Fitting a nanobody to a mixed polar and aromatic site on a flea galectin

This site, on a galectin from the flea family Pulicidae, sets tryptophans and histidines among lysines and acidic residues, across strands and their flanking loops. A binder has to cover the flat rings without leaving nearby charges buried and unpartnered. All structures and binding changes here are computed, and none has been observed experimentally.

Target sequence: MSFFDIFQECCGKSGLPPDITQKPPMPAPPTNHFIGHVPRPLRHGDVVVIKGTVAEEPEKFSINLCCDHHYPPRDIAYHSKTIFGDDDHVVTNQKVGNEWQEQSEPHSNPFQPGSDFTVTIHLNEDGIVTYEGHSNYLHECQHSHDVADVKTVQVWHDVQRVRELTFRFAD

Starting nanobody sequence: QVQLVESGGGLVQAGGSLRLSCAASGFSVSNYFMYWYRQAPGKEREWVAAIDDEFDTPEYADSVKGRFTISRDNAKNTVYLQMNSLKPEDTAVYYCYVKVLGNYWGQGTQVTVSA

In silico complex, binder last:
Amino acid sequence: MSFFDIFQECCGKSGLPPDITQKPPMPAPPTNHFIGHVPRPLRHGDVVVIKGTVAEEPEKFSINLCCDHHYPPRDIAYHSKTIFGDDDHVVTNQKVGNEWQEQSEPHSNPFQPGSDFTVTIHLNEDGIVTYEGHSNYLHECQHSHDVADVKTVQVWHDVQRVRELTFRFAD
Amino acid sequence: QVQLVESGGGLVQAGGSLRLSCAASGFSVSNYFMYWYRQAPGKEREWVAAIDDEFDTPEYADSVKGRFTISRDNAKNTVYLQMNSLKPEDTAVYYCYVKVLGNYWGQGTQVTVSA
Repeated sequence: MSFFDIFQECCGKSGLPPDITQKPPMPAPPTNHFIGHVPRPLRHGDVVVIKGTVAEEPEKFSINLCCDHHYPPRDIAYHSKTIFGDDDHVVTNQKVGNEWQEQSEPHSNPFQPGSDFTVTIHLNEDGIVTYEGHSNYLHECQHSHDVADVKTVQVWHDVQRVRELTFRFAD
Repeated sequence: QVQLVESGGGLVQAGGSLRLSCAASGFSVSNYFMYWYRQAPGKEREWVAAIDDEFDTPEYADSVKGRFTISRDNAKNTVYLQMNSLKPEDTAVYYCYVKVLGNYWGQGTQVTVSA
């Protein structure tokens, strides 16, 4: 078998290279991240549930409702960033047309290093209310994005793992 | 005890370059937006550049875009402003700024650009 025959077999019918119908690879995401796809357009009244475990020595993590399928997103409907250290707190923001908007005032951090969490995000008509367990720790009233434009839920940085991403549809 | 200390200012001829540093303590620069501002004599303090903590995406005021580059080194807990093609109108005191729970400013570093 000649080198030419080997090349044709790699490009031929039975020896073809990987399926050319594969989607282009997404940009390389950062270490310790999760991307979950929204199964249908979200509507007001829907709830997003995320269960995971905070890293043992966390500096920060973020939970994101992104309007893009890949990383990095141009548009983020809801970005919540949790910061650990001497002055633990949570802030929120949005990203519109690849531009960060105004960061919120700080809120209390309900998370503990190394602990399991359940985050529940309620997409209400008059705002987004986010819980850890039974305690609501965020309430955002201003939104530039339609909730139906959310395509992915992304968790970045110091979450050891995401065990569950669940959608509870209002109807 | 958030503290910001700027350095690297000085006198430079028009067309020259300087690199400013902002050494931070009491917080991690990797977790916050970091900003550069400047104040020329007799003028209001104005925003120059910012860098976000998620993607290290820089933003610039129109007057410096293409000439200045903001960056950060998380291992050194330091933010930089590389200033190229300097003009006399860039003459100012340059300040590093962060919002943690409060608003924190450095003491500033003087940049003087001679014609």

Residues are numbered sequentially along each chain, with no antibody numbering scheme. Changes are always in the binder, and each design is built on and compared with the current lead. The first lead is the starting nanobody, which the model cannot place reliably on the target.

Predicted binding after Phe33Ile, in CDR1, improves greatly. The complex becomes well defined, with Ile33 resting against the target's Trp100. A compact, branched side chain may fit beside that indole better than a phenyl ring does. This design becomes the current lead.

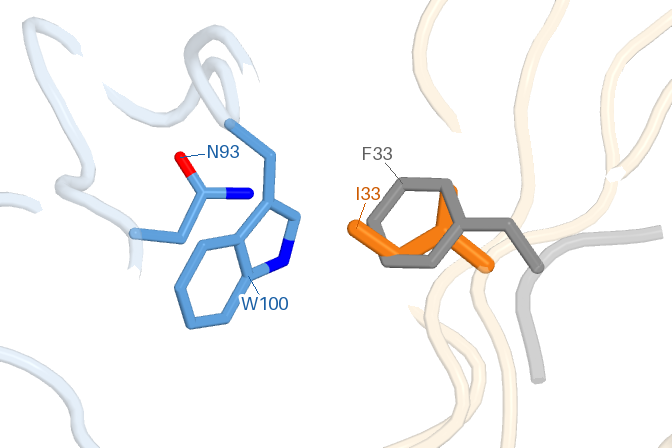
Phe33Ile with target Asn93 and Trp100; close-ups show the old side chain in gray, the new one in orange and target residues in blue. Each close-up shows one of several predicted models, with close polar atoms joined by dashes; a bond that most other predictions lack is treated as absent in the text.

In the presence of Val100Ile, in CDR3, modelled binding appears diminished. Valine only grazes target His89 and Gln103, and isoleucine keeps just the His89 contact. The extra carbon gains no packing, and the change is dropped.

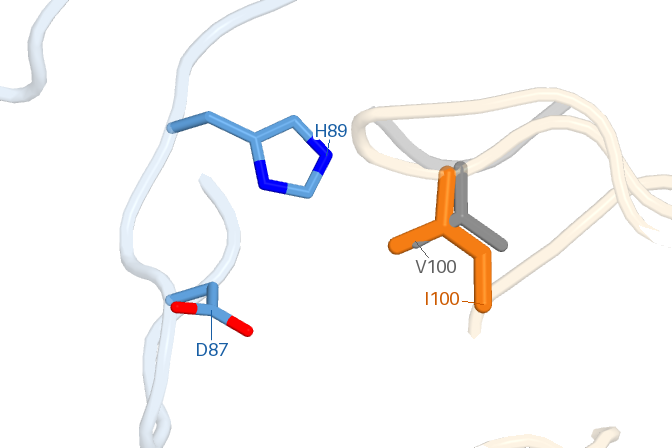
Val100Ile with target Asp87 and His89.

With Tyr32Trp applied in CDR1, binding is expected to be reduced. Tryptophan keeps tyrosine's packing against target Ile83 and His89 and adds Gln103, while binder Asn31 also reaches Ile83. These added contacts do not explain the decline. Tyr32 stays.

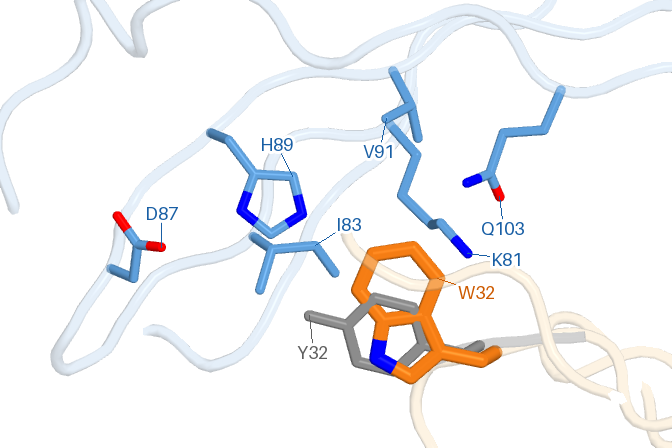
Tyr32Trp with target Lys81, Ile83, His89 and Gln103.

Predicted binding after Gly26Leu, in CDR1, remains comparable. Neither residue makes lasting contact with the target, so the added bulk has nothing to cover. The lead is unchanged.

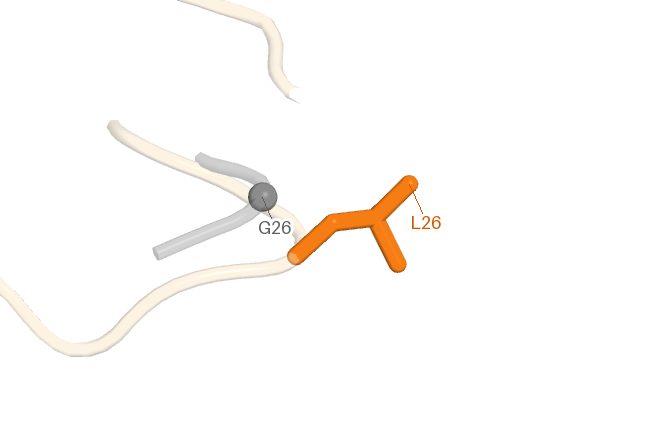
Gly26Leu, with no target residue near enough to draw.

In the presence of Asn31Gln + Ile33Phe + Leu101Phe, computed binding appears diminished. Gln31 keeps asparagine's contacts with target Glu59 and Lys81, adds packing on Ile83, and hydrogen bonds to the backbone of Glu59 and Phe84. Phe33 still meets target Trp100, and Phe101 in CDR3 covers target Asp87, His89 and Pro106 as leucine does. The binder's own Glu59 loses contact with target Glu99. Restoring Phe33 is a plausible cost, but its share cannot be separated, and the set is discarded.

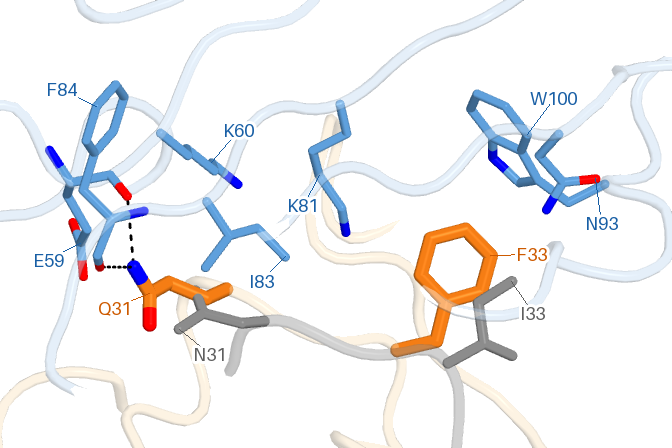
Asn31Gln and Ile33Phe with target Glu59, Ile83, Phe84 and Trp100.

With Ile33Phe + Asp53Glu + Val100Ala applied, binding is predicted to be sharply reduced, and the model no longer settles on a pose. In the lead, Asp53 of CDR2 forms salt bridges with target Lys60 and Lys81, and its backbone hydrogen bonds to Lys60. Glutamate keeps the charge but may carry it too far out. The changes beside target Trp100 and His89 could also contribute, and none is kept.

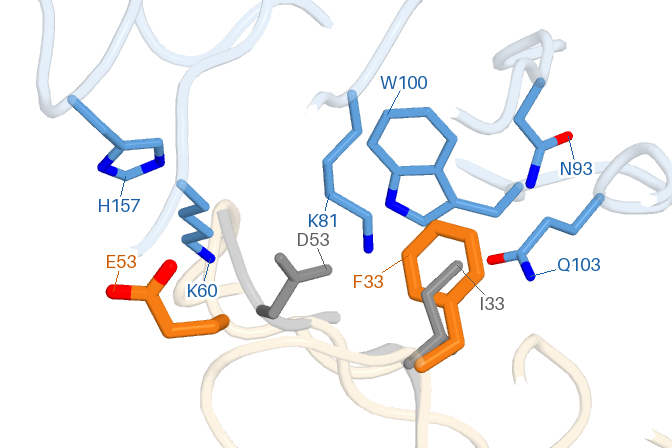
Asp53Glu and Ile33Phe, laid onto the earlier design's pose, with target Lys60, Lys81 and Trp100.

Modelled binding after Asn31Lys + Glu54Tyr + Leu101Tyr deteriorates. Lys31 adds a hydrogen bond to the target's Phe84 backbone, and Tyr101 adds hydrogen bonds to His89 and the Asp87 backbone. In CDR2, Glu54 packs against target His79, Trp100 and Trp156 and hydrogen bonds to His157; tyrosine gains Lys81 but gives up that bond and the Trp100 contact. Binder Tyr32 also leaves target His89, and binder Asp52 loses its hydrogen bond to target Trp100. The losses seem to outweigh the new bonds, so the lead stands.

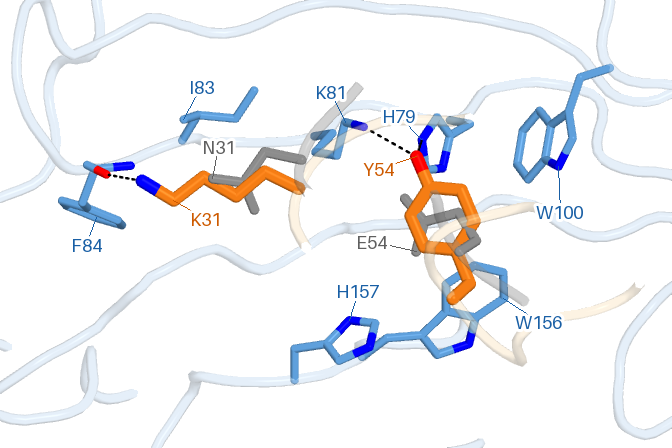
Glu54Tyr and Asn31Lys with target His79, Lys81, Phe84, Trp156 and His157.

In the presence of Asp53Trp, predicted binding appears greatly diminished, with no dependable pose. A bulky neutral ring replaces the carboxylate that pairs with target Lys60 and Lys81, so lost charge and crowding are both likely causes. Asp53 stays.

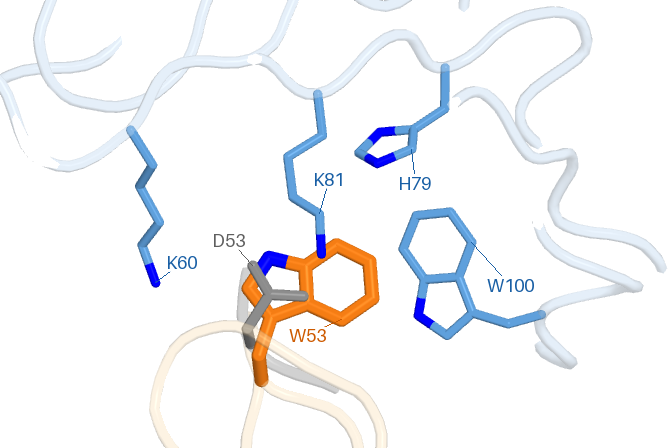
Asp53Trp with target Lys60, His79, Lys81 and Trp100.

With Tyr32Leu applied, binding is expected to fall steeply, and the binder's placement becomes uncertain. Leucine lacks the flat ring that tyrosine lays against target Ile83 and His89. Since tryptophan also falls short, this spot seems to favor an aromatic of tyrosine's size, which is retained.

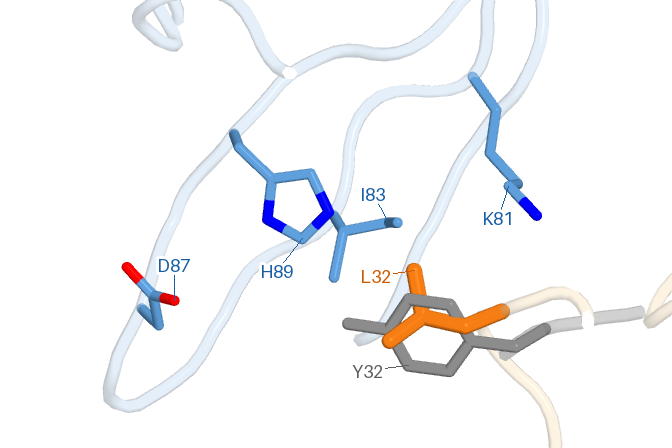
Tyr32Leu with target Lys81, Ile83, Asp87 and His89.

Computed binding after Glu54Leu + Pro58Thr + Val100Ile deteriorates severely, leaving no credible complex. Leucine cannot replace glutamate's hydrogen bond to target His157. Pro58 has no stable target contact but may shape CDR2, and Ile100 is already unfavorable alone. No single cause is isolated, and the set is dropped.

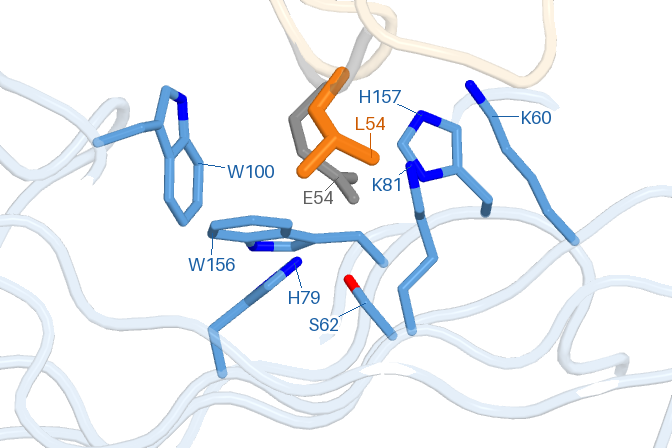
Glu54Leu with target His79, Trp100, Trp156 and His157.

In the presence of Ile33Leu + Tyr35Arg + Asp53Glu, modelled binding appears far weaker, and the pose is unresolved. The changes reshape the side chain against target Trp100, put a charge at a CDR1 position with no persistent target contact, and lengthen the acid serving target Lys60 and Lys81. Both designs with Glu53 lose their pose, though both also alter Ile33. The lead is kept.

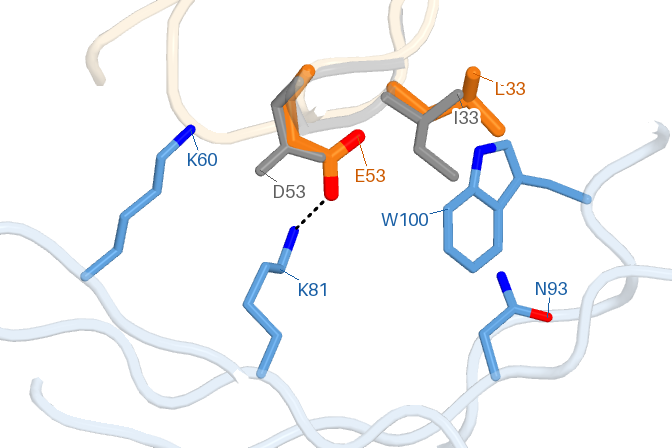
Asp53Glu and Ile33Leu with target Lys60, Lys81 and Trp100.

With Glu54Pro applied, binding is predicted to be strongly reduced, again without a trustworthy pose. Proline probably cannot reach across the target's His79, Trp100 and Trp156 as glutamate does, and it may distort the backbone next to binder Asp53. It is not adopted.

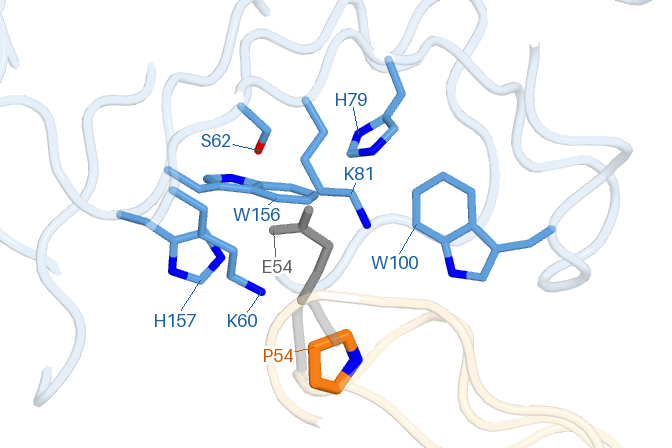
Glu54Pro, laid onto the earlier design's pose, with target His79, Trp100, Trp156 and His157.

Predicted binding after Glu59Ser + Val100Thr + Leu101Ile improves. Ser59 in CDR2 gives up glutamate's packing on target Glu99 and its hydrogen bond to the target's Trp100 backbone. Thr100 brushes target His89, and Ile101 keeps leucine's contacts with Asp87, His89 and Pro106. Removing an acid from beside target Glu99 may ease repulsion, but the contacts give no clear explanation or individual credit. All three changes enter the current lead.

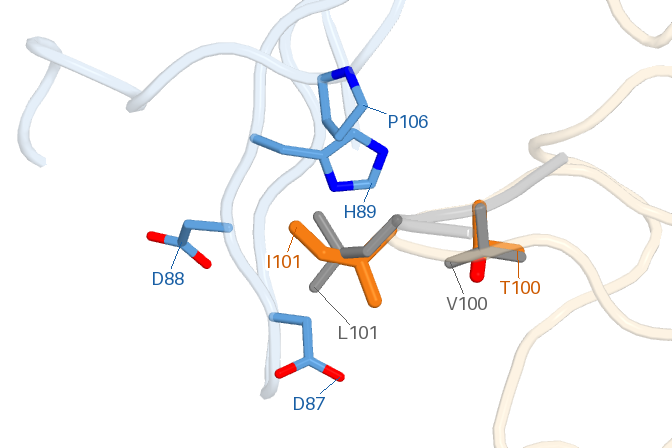
Leu101Ile and Val100Thr with target Asp87, His89 and Pro106.

In the presence of Glu54Tyr alone, computed binding appears diminished. Tyrosine lies against target Trp156 and His157 but loses His79, Trp100 and the hydrogen bond to His157. Its ring apparently covers too little to repay those losses, so Glu54 remains in the lead.

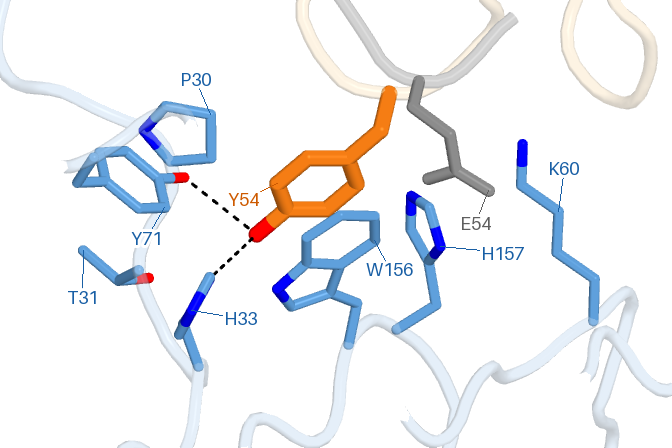
Glu54Tyr with target Lys60, Tyr71, Trp156 and His157.

With Glu54Trp applied, binding is expected to be enhanced. The indole keeps glutamate's packing on target His79, Trp100 and Trp156, trades the His157 hydrogen bond for packing, and extends to Lys60, Phe61, Ser62 and Lys81. Given the tyrosine result, the gain probably comes from filling this whole hollow, and aromatic character alone is not enough. This design becomes the current lead.

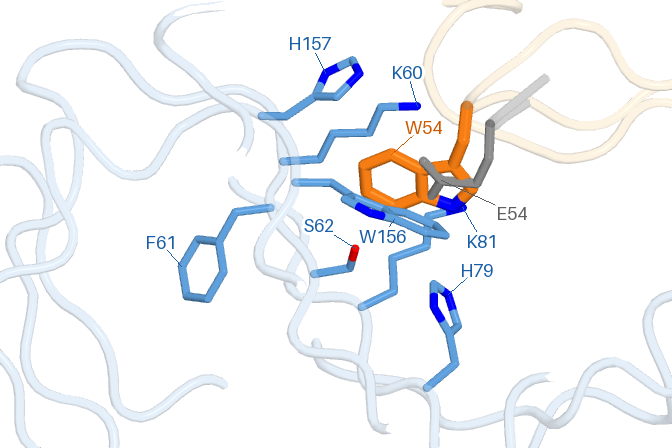
Glu54Trp with target Lys60, Phe61, Ser62, His79, Lys81, Trp156 and His157.

Modelled binding after Ser28Thr + Trp54Glu + Thr100Val deteriorates markedly. Glu54 hydrogen bonds to target Ser62 and His157 but covers much less than tryptophan. Thr28 in CDR1 and Val100 newly skim target Asp86, which binder Tyr32 now packs against and hydrogen bonds to. Losing the indole probably matters, though the other changes may share the cost. The lead is retained.

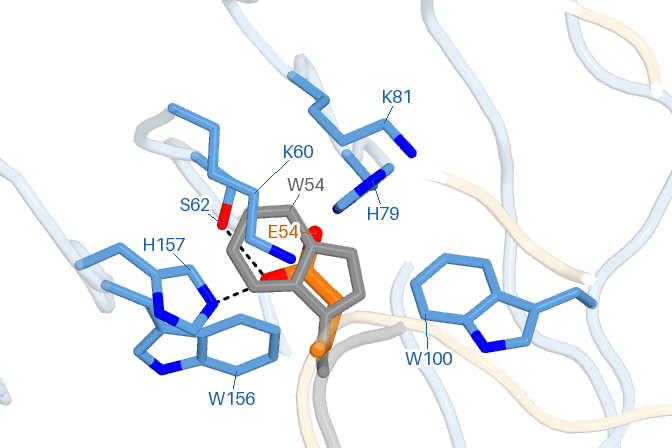
Trp54Glu with target Ser62, His79, Trp100, Trp156 and His157.

The best design overall carries Phe33Ile + Glu54Trp + Glu59Ser + Val100Thr + Leu101Ile. It has a confidently modelled interface and is predicted to bind far better than the starting nanobody.

Final sequence: QVQLVESGGGLVQAGGSLRLSCAASGFSVSNYIMYWYRQAPGKEREWVAAIDDWFDTPSYADSVKGRFTISRDNAKNTVYLQMNSLKPEDTAVYYCYVKTIGNYWGQGTQVTVSA

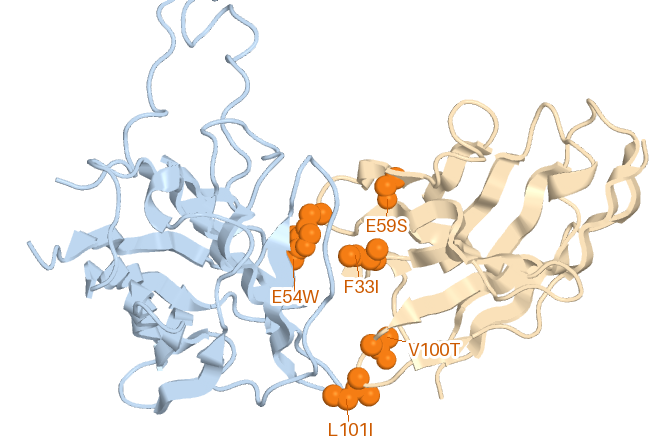
The final complex, with the target in pale blue, the binder in pale orange and side chains that differ from the start as orange spheres.

For this target, the predictions favor an interface carried mainly by CDR1 and CDR2. Binder position 53 wants a short acid between target Lys60 and Lys81, which also hydrogen bond to the binder backbone at positions 30, 31 and 53. Position 54 does best with tryptophan, spanning target Lys60, His79, Trp156 and their neighbors. Position 33 favors isoleucine against target Trp100, and position 32 favors tyrosine over target Ile83 and His89. Binder Asp52 hydrogen bonds to target Trp100, Phe55 packs against target Tyr71, Pro72 and Trp156, and Lys99 pairs with target Glu105, although these positions are untested. Ile101, covering target Asp87, His89 and Pro106, is supported only as a set with Ser59 and Thr100.

The predictions argue against phenylalanine at 33, leucine or tryptophan at 32, a bulky neutral residue at 53, tyrosine or proline at 54, and isoleucine at 100. They also caution against judging a change by its new contacts, since several designs add packing or hydrogen bonds and are still predicted to bind less well.